Q: The target is the Co2+/Mg2+ efflux protein ApaG from a Marinimicrobia bacterium.

Target sequence: MKNNVIITVKSKYLADKSLPQKSYFLFSYKVNILNKRADSVRLISRYWNIIDGDGNNEDIYGPGVVGQQPWIKKNERFEYTSYCPLKTPIGKMGGAFQMTKDEIEFFDVPILHFELAANQELN

Starting nanobody, numbered sequentially: EVQLVESGGGLVEAGGSLRLSCVASGLTFSDYDMAWFRQVPGQEREFVSHIQWDGTTTYYADSVKGRFTISRDNAKNAMYLQMNELKPDDTAVYYCAAARYGSFGPDLPSSYDFWGQGTQVTVSS

Predicted starting complex, target first:
């Protein structure tokens, strides 16, 4: 699969913003999108699949990311941080971005599931 | 009954400033994430800004970054939007919205359970 758009995600458990006694475990995730294509691409929409530690599954679709639909030029990076609340101290998250080079043809860039884990629970 | 009441809208010249307020009743305000959306007739509601329940995390749409500042005062059950360097394109009805924490998708209208009636902001050149 060759689309030359590279997505990396780094996640972090936010202990100081979590309420474990209320089943509220907050994670941040920083997304970095690197366009290695010869042309510019625009991020049009997002899909996220979120699975908590109990196996509960949620599918989220929405336009853009955090209110933005950026154009990303050749060799340019777009980076943003957002947050994922879970009812359990462990879970996972993955999905896809829908992108376009010409606003006529669209393609998906997959994001393989990555783990969300509260360090306190694992240790 | 939950009520969200916006105020502070009006007519302002381009480059000017306005401060919107949203006062909430009928809910435990500190349990709620709050947001501003805006709507021009014939268009879908547009995300403007979001603030988490404890006030520590904010999001802004690209079109307003650097010009608008969202804040909240949980003791007063109030959320604010300071709007600086206003442009004609900021003309819209501005809506206050609330969602209990734990919802994903802060920029999605479907994430919010309660909505105000809106306040008109008009920016003239």
């Amino acid at each position: 699969m060759k689309n030359n758009v590279i997505i990396t995600v780094k996640s972090k458990y936010l202990a100081d913003k979590s309420l474990p006694q209320k089943s509220y475990f907050l994670f941040s995730y920083k997304v970095n999108i690197l366009n290695k294509r010869a042309d510019s691409v625009r991020l049009i929409s997002r899909y996220w699949n979120i699975i908590d530690g109990d196996g509960n599954n949620e599918d989220i679709y929405g336009p853009g990311v955090v209110g933005q639909q950026p154009w990303i030029k050749k060799n340019e990076r777009f980076e943003y941080t957002s947050y994922c609340p879970l009812k359990t101290p462990i879970g996972k998250m993955g999905g896809a971005f829908q992108m376009t080079k010409d606003e006529i043809e669209f393609f998906d860039v997959p994001i393989l599931h990555f783990e969300l884990a509260a360090n306190q629970e694992l240790n | 009954e939950v009520q969200l009441v916006e105020s502070g809208g009006g007519l302002v010249e381009a480059g000017g400033s306005l401060r919107l307020s949203c006062v909430a009743s009928g809910l435990t305000f500190s349990d709620y994430d709050m947001a501003w959306f805006r709507q021009v007739p014939g268009q879908e509601r547009e995300f403007v800004s979001h603030i988490q329940w404890d006030g520590t995390t904010t999001y802004y749409a690209d079109s307003v970054k650097g010009r608008f500042t969202i804040s909240r005062d949980n003791a007063k059950n109030a959320m604010y939007l300071q709007m600086n360097e206003l442009k004609p394109d900021d003309t819209a009805v501005y809506y206050c919205a609330a969602a209990r924490y734990g919802s994903f998708g802060p920029d999605l209208p479907s994430s919010y359970d309660f909505w105000g009636q809106g306040t008109q902001v008009t920016v003239s050149s």

A: All structures here are predicted, and every verdict on binding is computed from them rather than measured.

Q: Does the D107N candidate bind the target more tightly than the starting design does?

A: No, far less tightly, by prediction. The binder's D107, in CDR3, forms a salt bridge with target R46, hydrogen-bonds to the backbone of V66 and G67, and rests against V66. Asparagine has nearly the same shape but no charge, and the candidate has no reliable placement on the target. That suggests the carboxylate matters. The starting design stays the incumbent, the best so far.

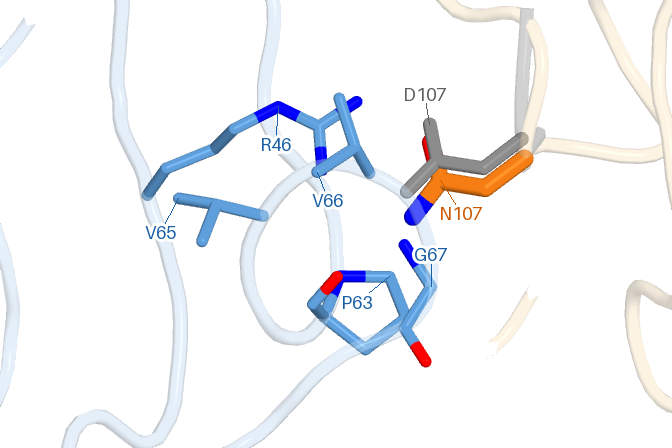
D107N is overlaid on the earlier pose near target R46, V66 and G67, with the old side chain gray, the new one orange and target residues blue. Dashes in these pictures mark polar contacts in a single prediction; the text counts only contacts that most of the models share.

Q: I need a binder at least as good as the incumbent. Does S103R clear that bar?

A: Yes, it is predicted to match it. This CDR3 position only grazes target P85, as either serine or arginine, so the added charge has no evident partner. The binder's F104 loses contact with target Y83 at no apparent cost. A tie leaves the incumbent in place.

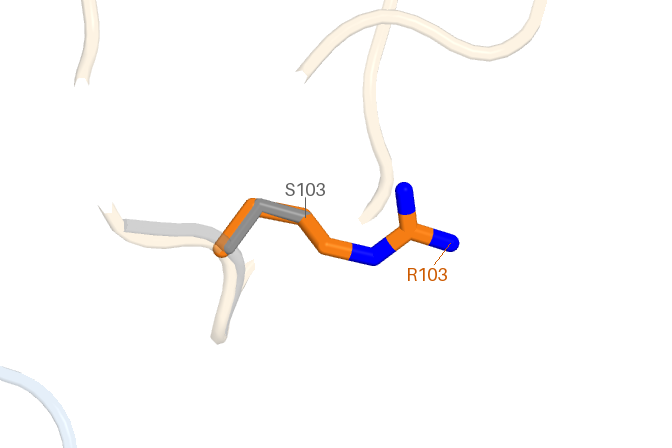
S103R is shown with no target residue close enough to be drawn.

Q: How would binding shift if the binder took on D107P?

A: It is expected to weaken sharply. Proline can neither pair with target R46 nor accept hydrogen bonds from the V66 and G67 backbone through its side chain, and its ring may also distort CDR3. No dependable pose emerges.

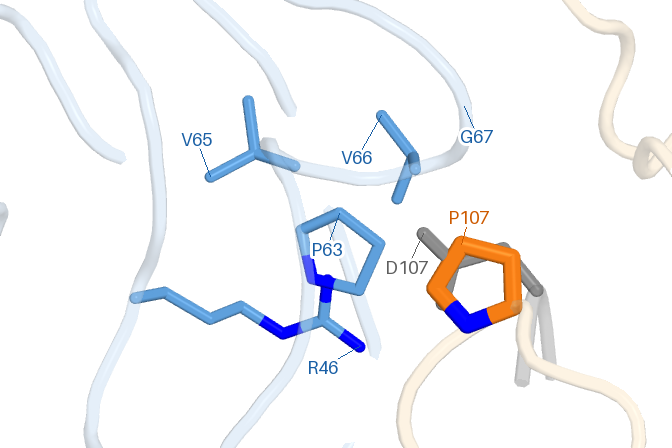
D107P is overlaid on the earlier pose beside target R46, V66 and G67.

Q: Is L108A an upgrade over the incumbent?

A: No, it's a large predicted downgrade. The binder's L108, also in CDR3, lies against target R46, the arginine that D107 pairs with. Alanine is probably too short to keep that contact, and how the candidate would sit is uncertain.

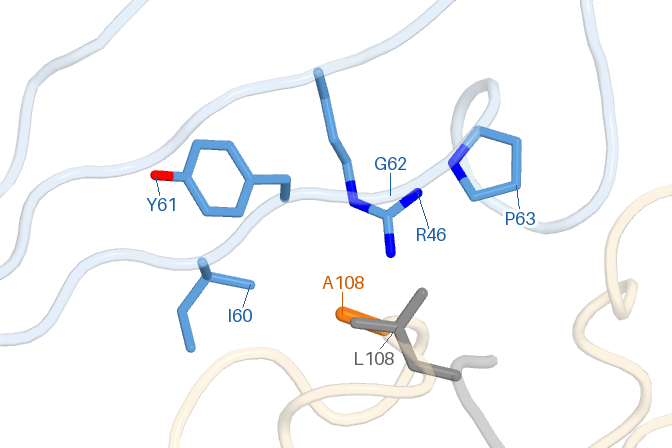
L108A is shown near target R46, I60 and G62.

Q: Does binding get worse or better with F104Y?

A: Most likely neither, according to the prediction. The binder's F104, in CDR3, nestles among target Y29, W48, I50, I60, Y83, C84 and M93, a largely hydrophobic patch. Tyrosine keeps only I50 and I60 and adds P85, perhaps because its hydroxyl prefers a less buried position. Elsewhere, binder W53 reaches target Y83 and binder K65 hydrogen-bonds to target Q68, which may compensate. Phenylalanine stays.

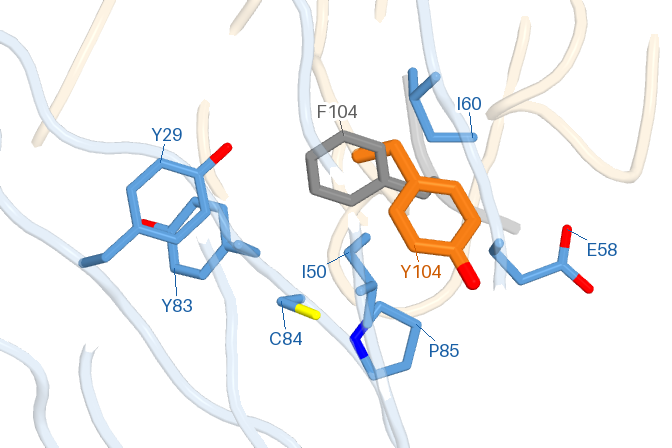
F104Y is shown among target Y29, I50, I60, Y83 and P85.

Q: Does the D107I candidate bind more tightly than the incumbent?

A: No, much less tightly in the model, with no trustworthy pose. Isoleucine could in principle lean on target V66, but it offers nothing to the charge of R46 or the backbone groups that aspartate engages.

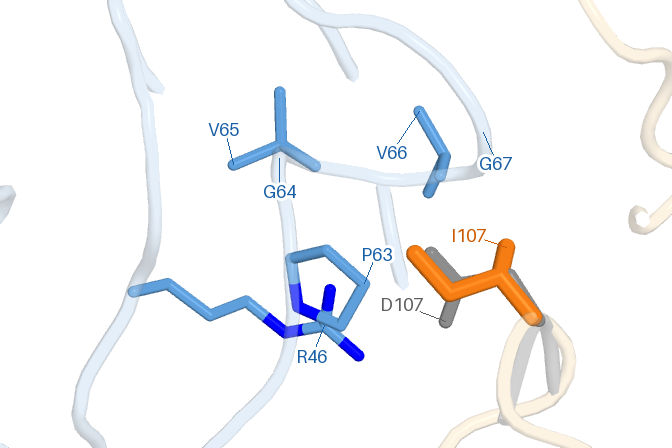
D107I is overlaid on the earlier pose near target R46, V66 and G67.

Q: Is Y59W at least as good as the incumbent?

A: No, it is predicted to fall short. The binder's Y59, in CDR2, touches target V66, S82 and Y83, and hydrogen-bonds to S82 and the Y83 backbone. Tryptophan lacks the hydroxyl and may be too bulky for the space. Its pose is uncertain, so the cause is too.

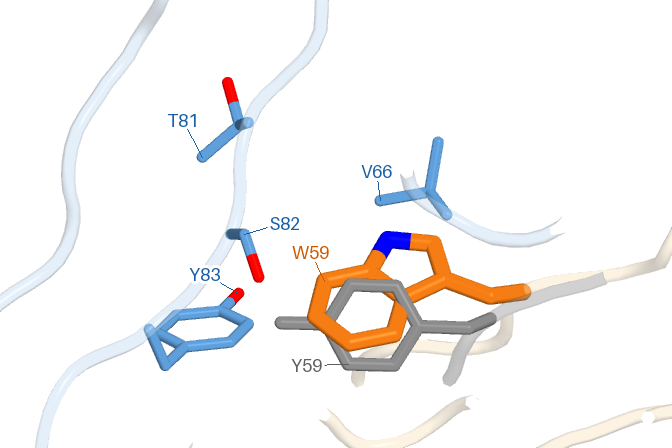
Y59W is shown beside target V66, S82 and Y83.

Q: How would binding shift with G102W?

A: It would probably not shift, going by the model. Glycine at this CDR3 position just brushes target Y24 and P85, whereas tryptophan lies against S82 and Y83, and binder P106 gains contact with target V66. But binder F104 loses target Y29, W48 and Y83. The gains and losses seem to cancel, and the mutation is not kept.

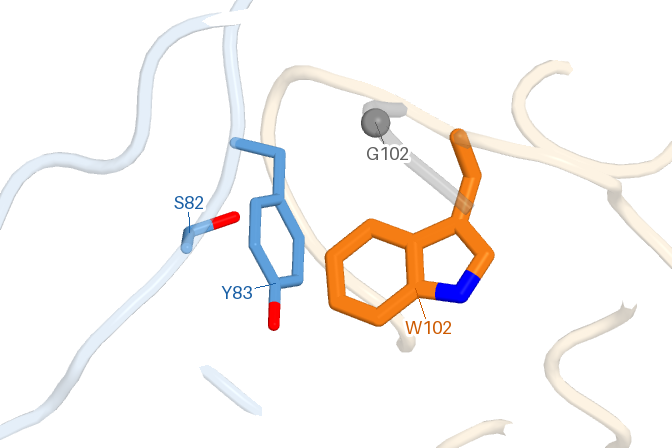
G102W is shown by target S82 and Y83, with the old binder overlaid on the new pose.

Q: Is L108G an upgrade?

A: No, it's a steep downgrade in predicted binding, without a credible pose. Glycine removes the side chain that rested on target R46 and may loosen the loop right beside the binder's D107.

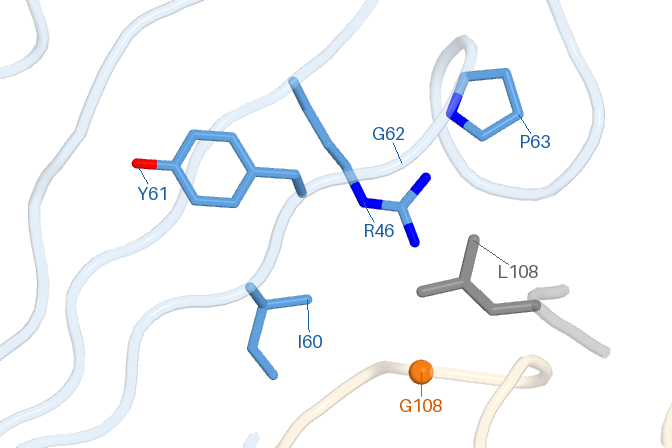
L108G is overlaid on the earlier pose near target R46, I60 and G62.

Q: Does binding get worse or better with L108Y?

A: Far worse, the prediction says, and the candidate cannot be placed reliably. Aromatic rings often stack well on arginine, but this one apparently cannot replace leucine against target R46. Simply having a large side chain is not enough.

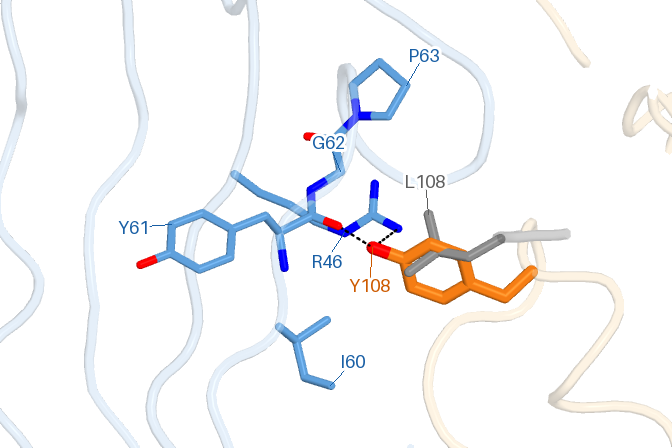
L108Y is shown near target R46, Y61 and G62.

Q: Does the L108W candidate bind more tightly than the incumbent?

A: No, it is predicted to bind far less tightly, again with no settled pose. Two smaller residues and two aromatic ones all fare badly here, which suggests that the spot beside target R46 suits leucine's particular size and shape.

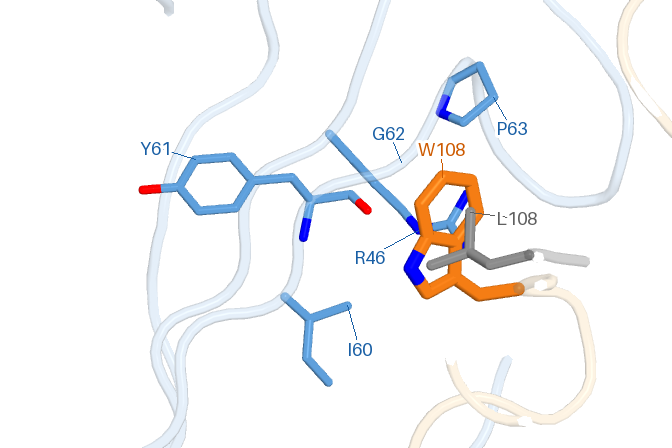
L108W is shown near target R46, I60 and P63.

Q: Does D107K at least equal the incumbent?

A: No, it falls far short in the prediction. Lysine swaps the negative partner of target R46 for a positive charge that would be expected to repel it, and no convincing pose results.

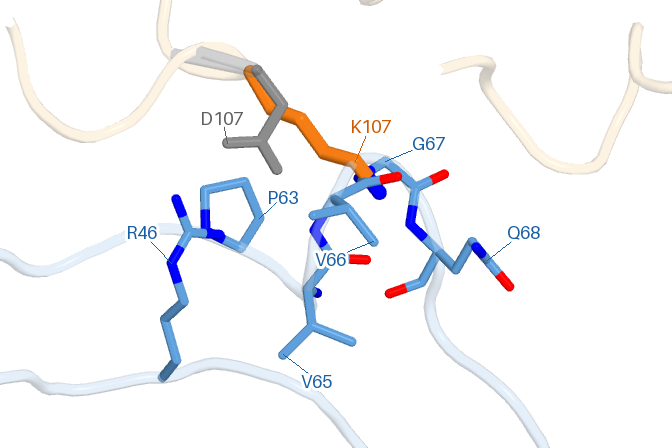
D107K is overlaid on the earlier pose near target R46, V66, G67 and Q68.

Q: How would binding shift if the binder took on D107V?

A: It would likely weaken greatly, by the model, which leaves the pose unresolved. Valine is close to aspartate in size but cannot make its salt bridge to target R46 or its hydrogen bonds to V66 and G67. All five replacements lack the carboxylate, the simplest explanation for their shared result.

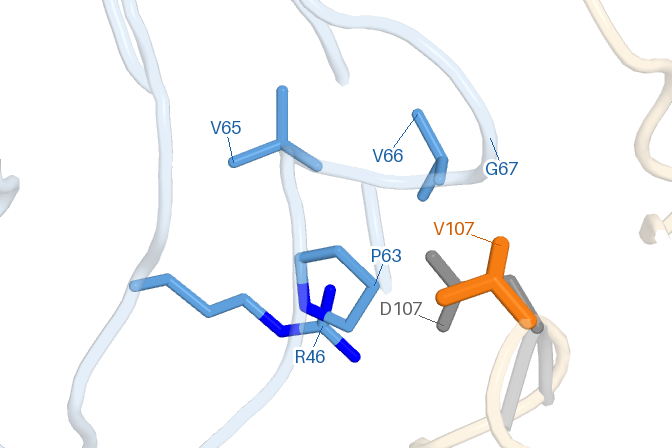
D107V is overlaid on the earlier pose beside target R46, V66 and G67.

Q: Is P106L an upgrade over the incumbent?

A: Yes, it's a predicted upgrade. The binder's P106, in CDR3, has no consistent contact with the target, while leucine reaches V66. That hydrophobic pairing may help, as may freeing the backbone from proline's ring. The P106L design becomes the incumbent.

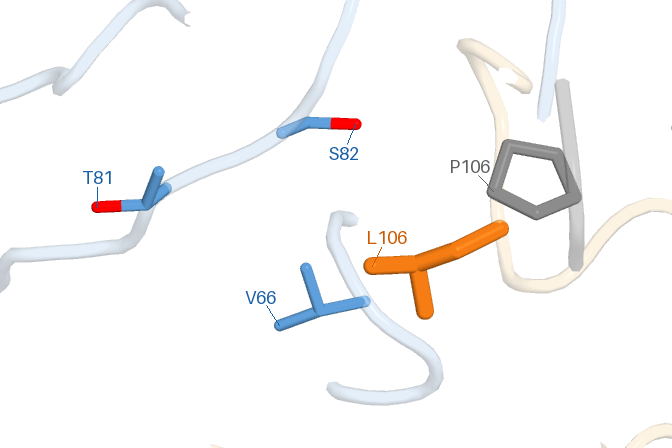
P106L is shown near target V66, T81 and S82.

Q: Does binding get worse or better when Q52F is added?

A: Better, most likely, on the computed evidence. The binder's Q52, in CDR2, both touches and hydrogen-bonds to target Y83. Phenylalanine gives up the hydrogen bond but keeps the contact, and an aromatic ring may be the better partner for that tyrosine. Binder Y101 also gains a hydrogen bond to the backbone of target K17, while L106 loses contact with V66. The incumbent is now P106L/Q52F.

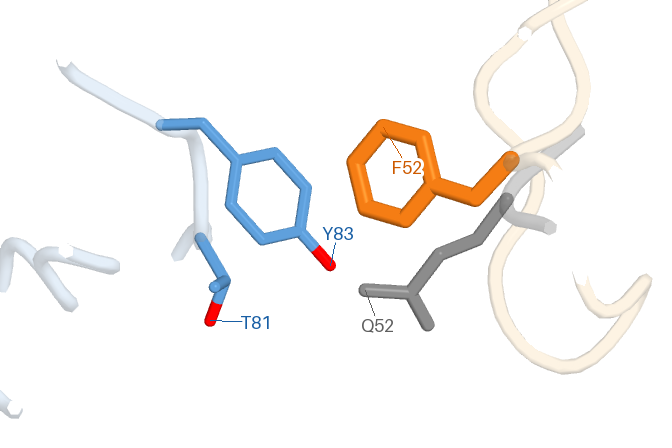
Q52F is shown beside target T81 and Y83.

Q: Does adding G105P make the binder hold on more tightly than the incumbent?

A: No, less tightly, as predicted here. G105, in CDR3, only skims target R46. Proline presses against R46 and I60, and binder F104 and L106 regain target Y83 and V66, respectively. These added contacts don't explain the decline, though the loop may need a backbone shape that glycine adopts more easily. Glycine stays.

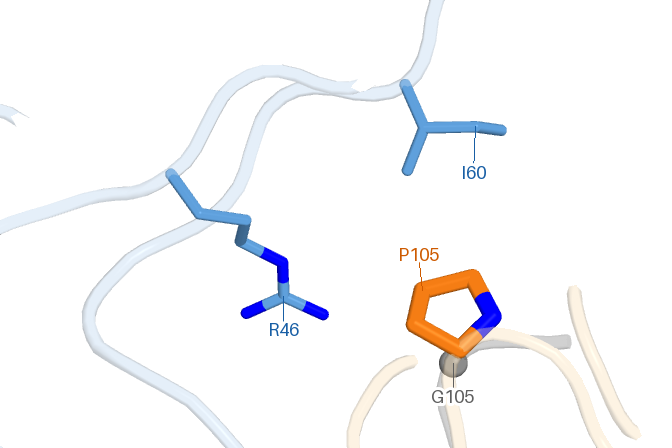
G105P is shown next to target R46 and I60.

Q: Does Y59V meet the bar the incumbent sets?

A: Yes, and it is predicted to surpass it. In the incumbent, binder Y59 lies against target V66 and Y80 and hydrogen-bonds to the T81 backbone. Valine trades all that for contact with Y83. Around it, the binder's framework residue F47 gains target V66, F52 gains L26, and W53 moves from K17 and Y83 to L19, while binder Y60 loses a backbone hydrogen bond to target Q68.

A smaller side chain may let its neighbors settle more snugly. That would fit the predicted decline with the bulkier tryptophan, although that mutation was made in the starting design. P106L/Q52F/Y59V becomes the incumbent.

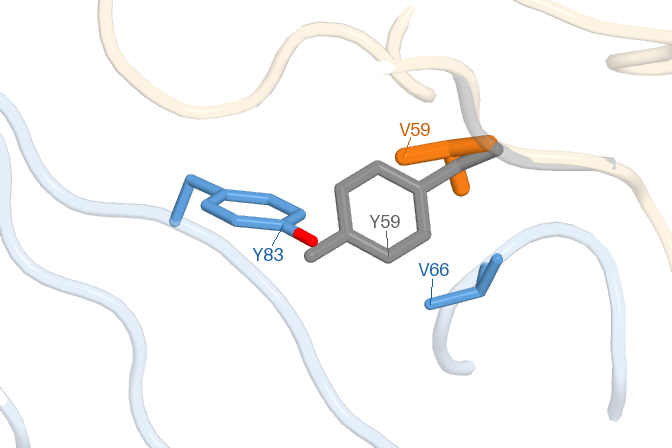
Y59V is shown near target V66 and Y83, with the old binder overlaid on the new pose.

Q: How would binding shift with W53M?

A: It is expected to weaken a great deal. The binder's W53, in CDR2, rests on target L19 and Y24 and hydrogen-bonds to Y24. Methionine still touches both but loses the hydrogen bond and the broad, rigid ring, either of which could matter. A new salt bridge between binder D31 and target K22 does not appear to compensate, so tryptophan stays.

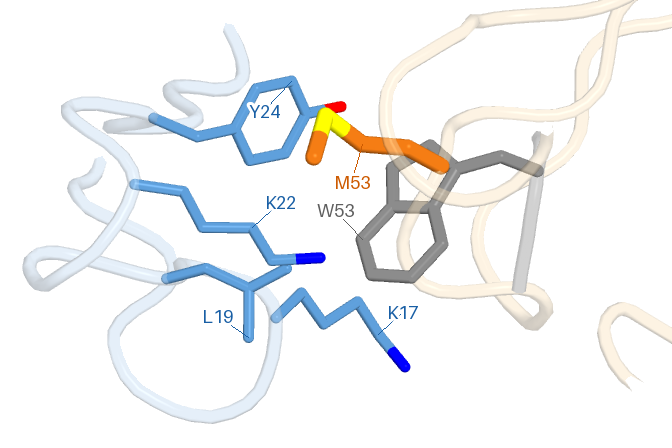
W53M is shown among target K17, L19, K22 and Y24.

Q: Which design is best overall?

A: P106L/Q52F/Y59V, which has a confidently modelled interface and is predicted to bind far better than the starting design.

Final sequence: EVQLVESGGGLVEAGGSLRLSCVASGLTFSDYDMAWFRQVPGQEREFVSHIFWDGTTTVYADSVKGRFTISRDNAKNAMYLQMNELKPDDTAVYYCAAARYGSFGLDLPSSYDFWGQGTQVTVSS

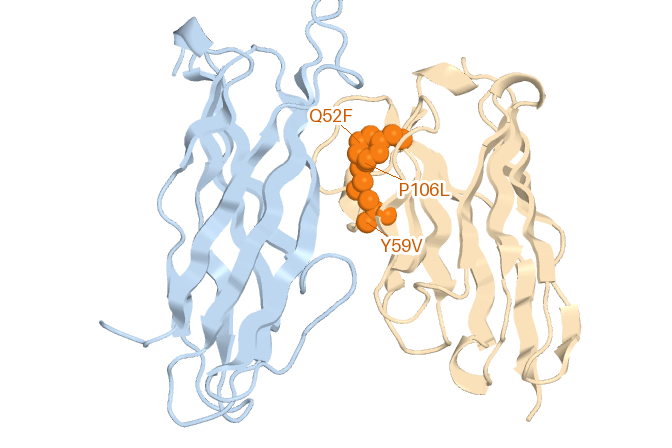
The final complex has the target in pale blue and the binder in pale orange, with the side chains changed by P106L/Q52F/Y59V as orange spheres.

Q: What does this target want from a binder?

A: The predictions favor an aspartate at binder position 107, pairing with target R46 and the V66 backbone, and a leucine at 108 against R46 and G62. They favor an aromatic ring at 104 for the hydrophobic patch around target I50 and I60, with phenylalanine and tyrosine about equal. In CDR2, they favor tryptophan at 53 against target L19 and Y24, phenylalanine at 52 against L26 and Y83, and a compact valine at 59 against Y83. Leucine is preferred to proline at 106, although its contact with target V66 does not persist.

Binder positions 102 and 103 each accept a large side chain without predicted gain. The changes to avoid are removing the negative charge at 107, putting tiny or aromatic residues at 108, and introducing proline at 105, tryptophan at 59 or methionine at 53.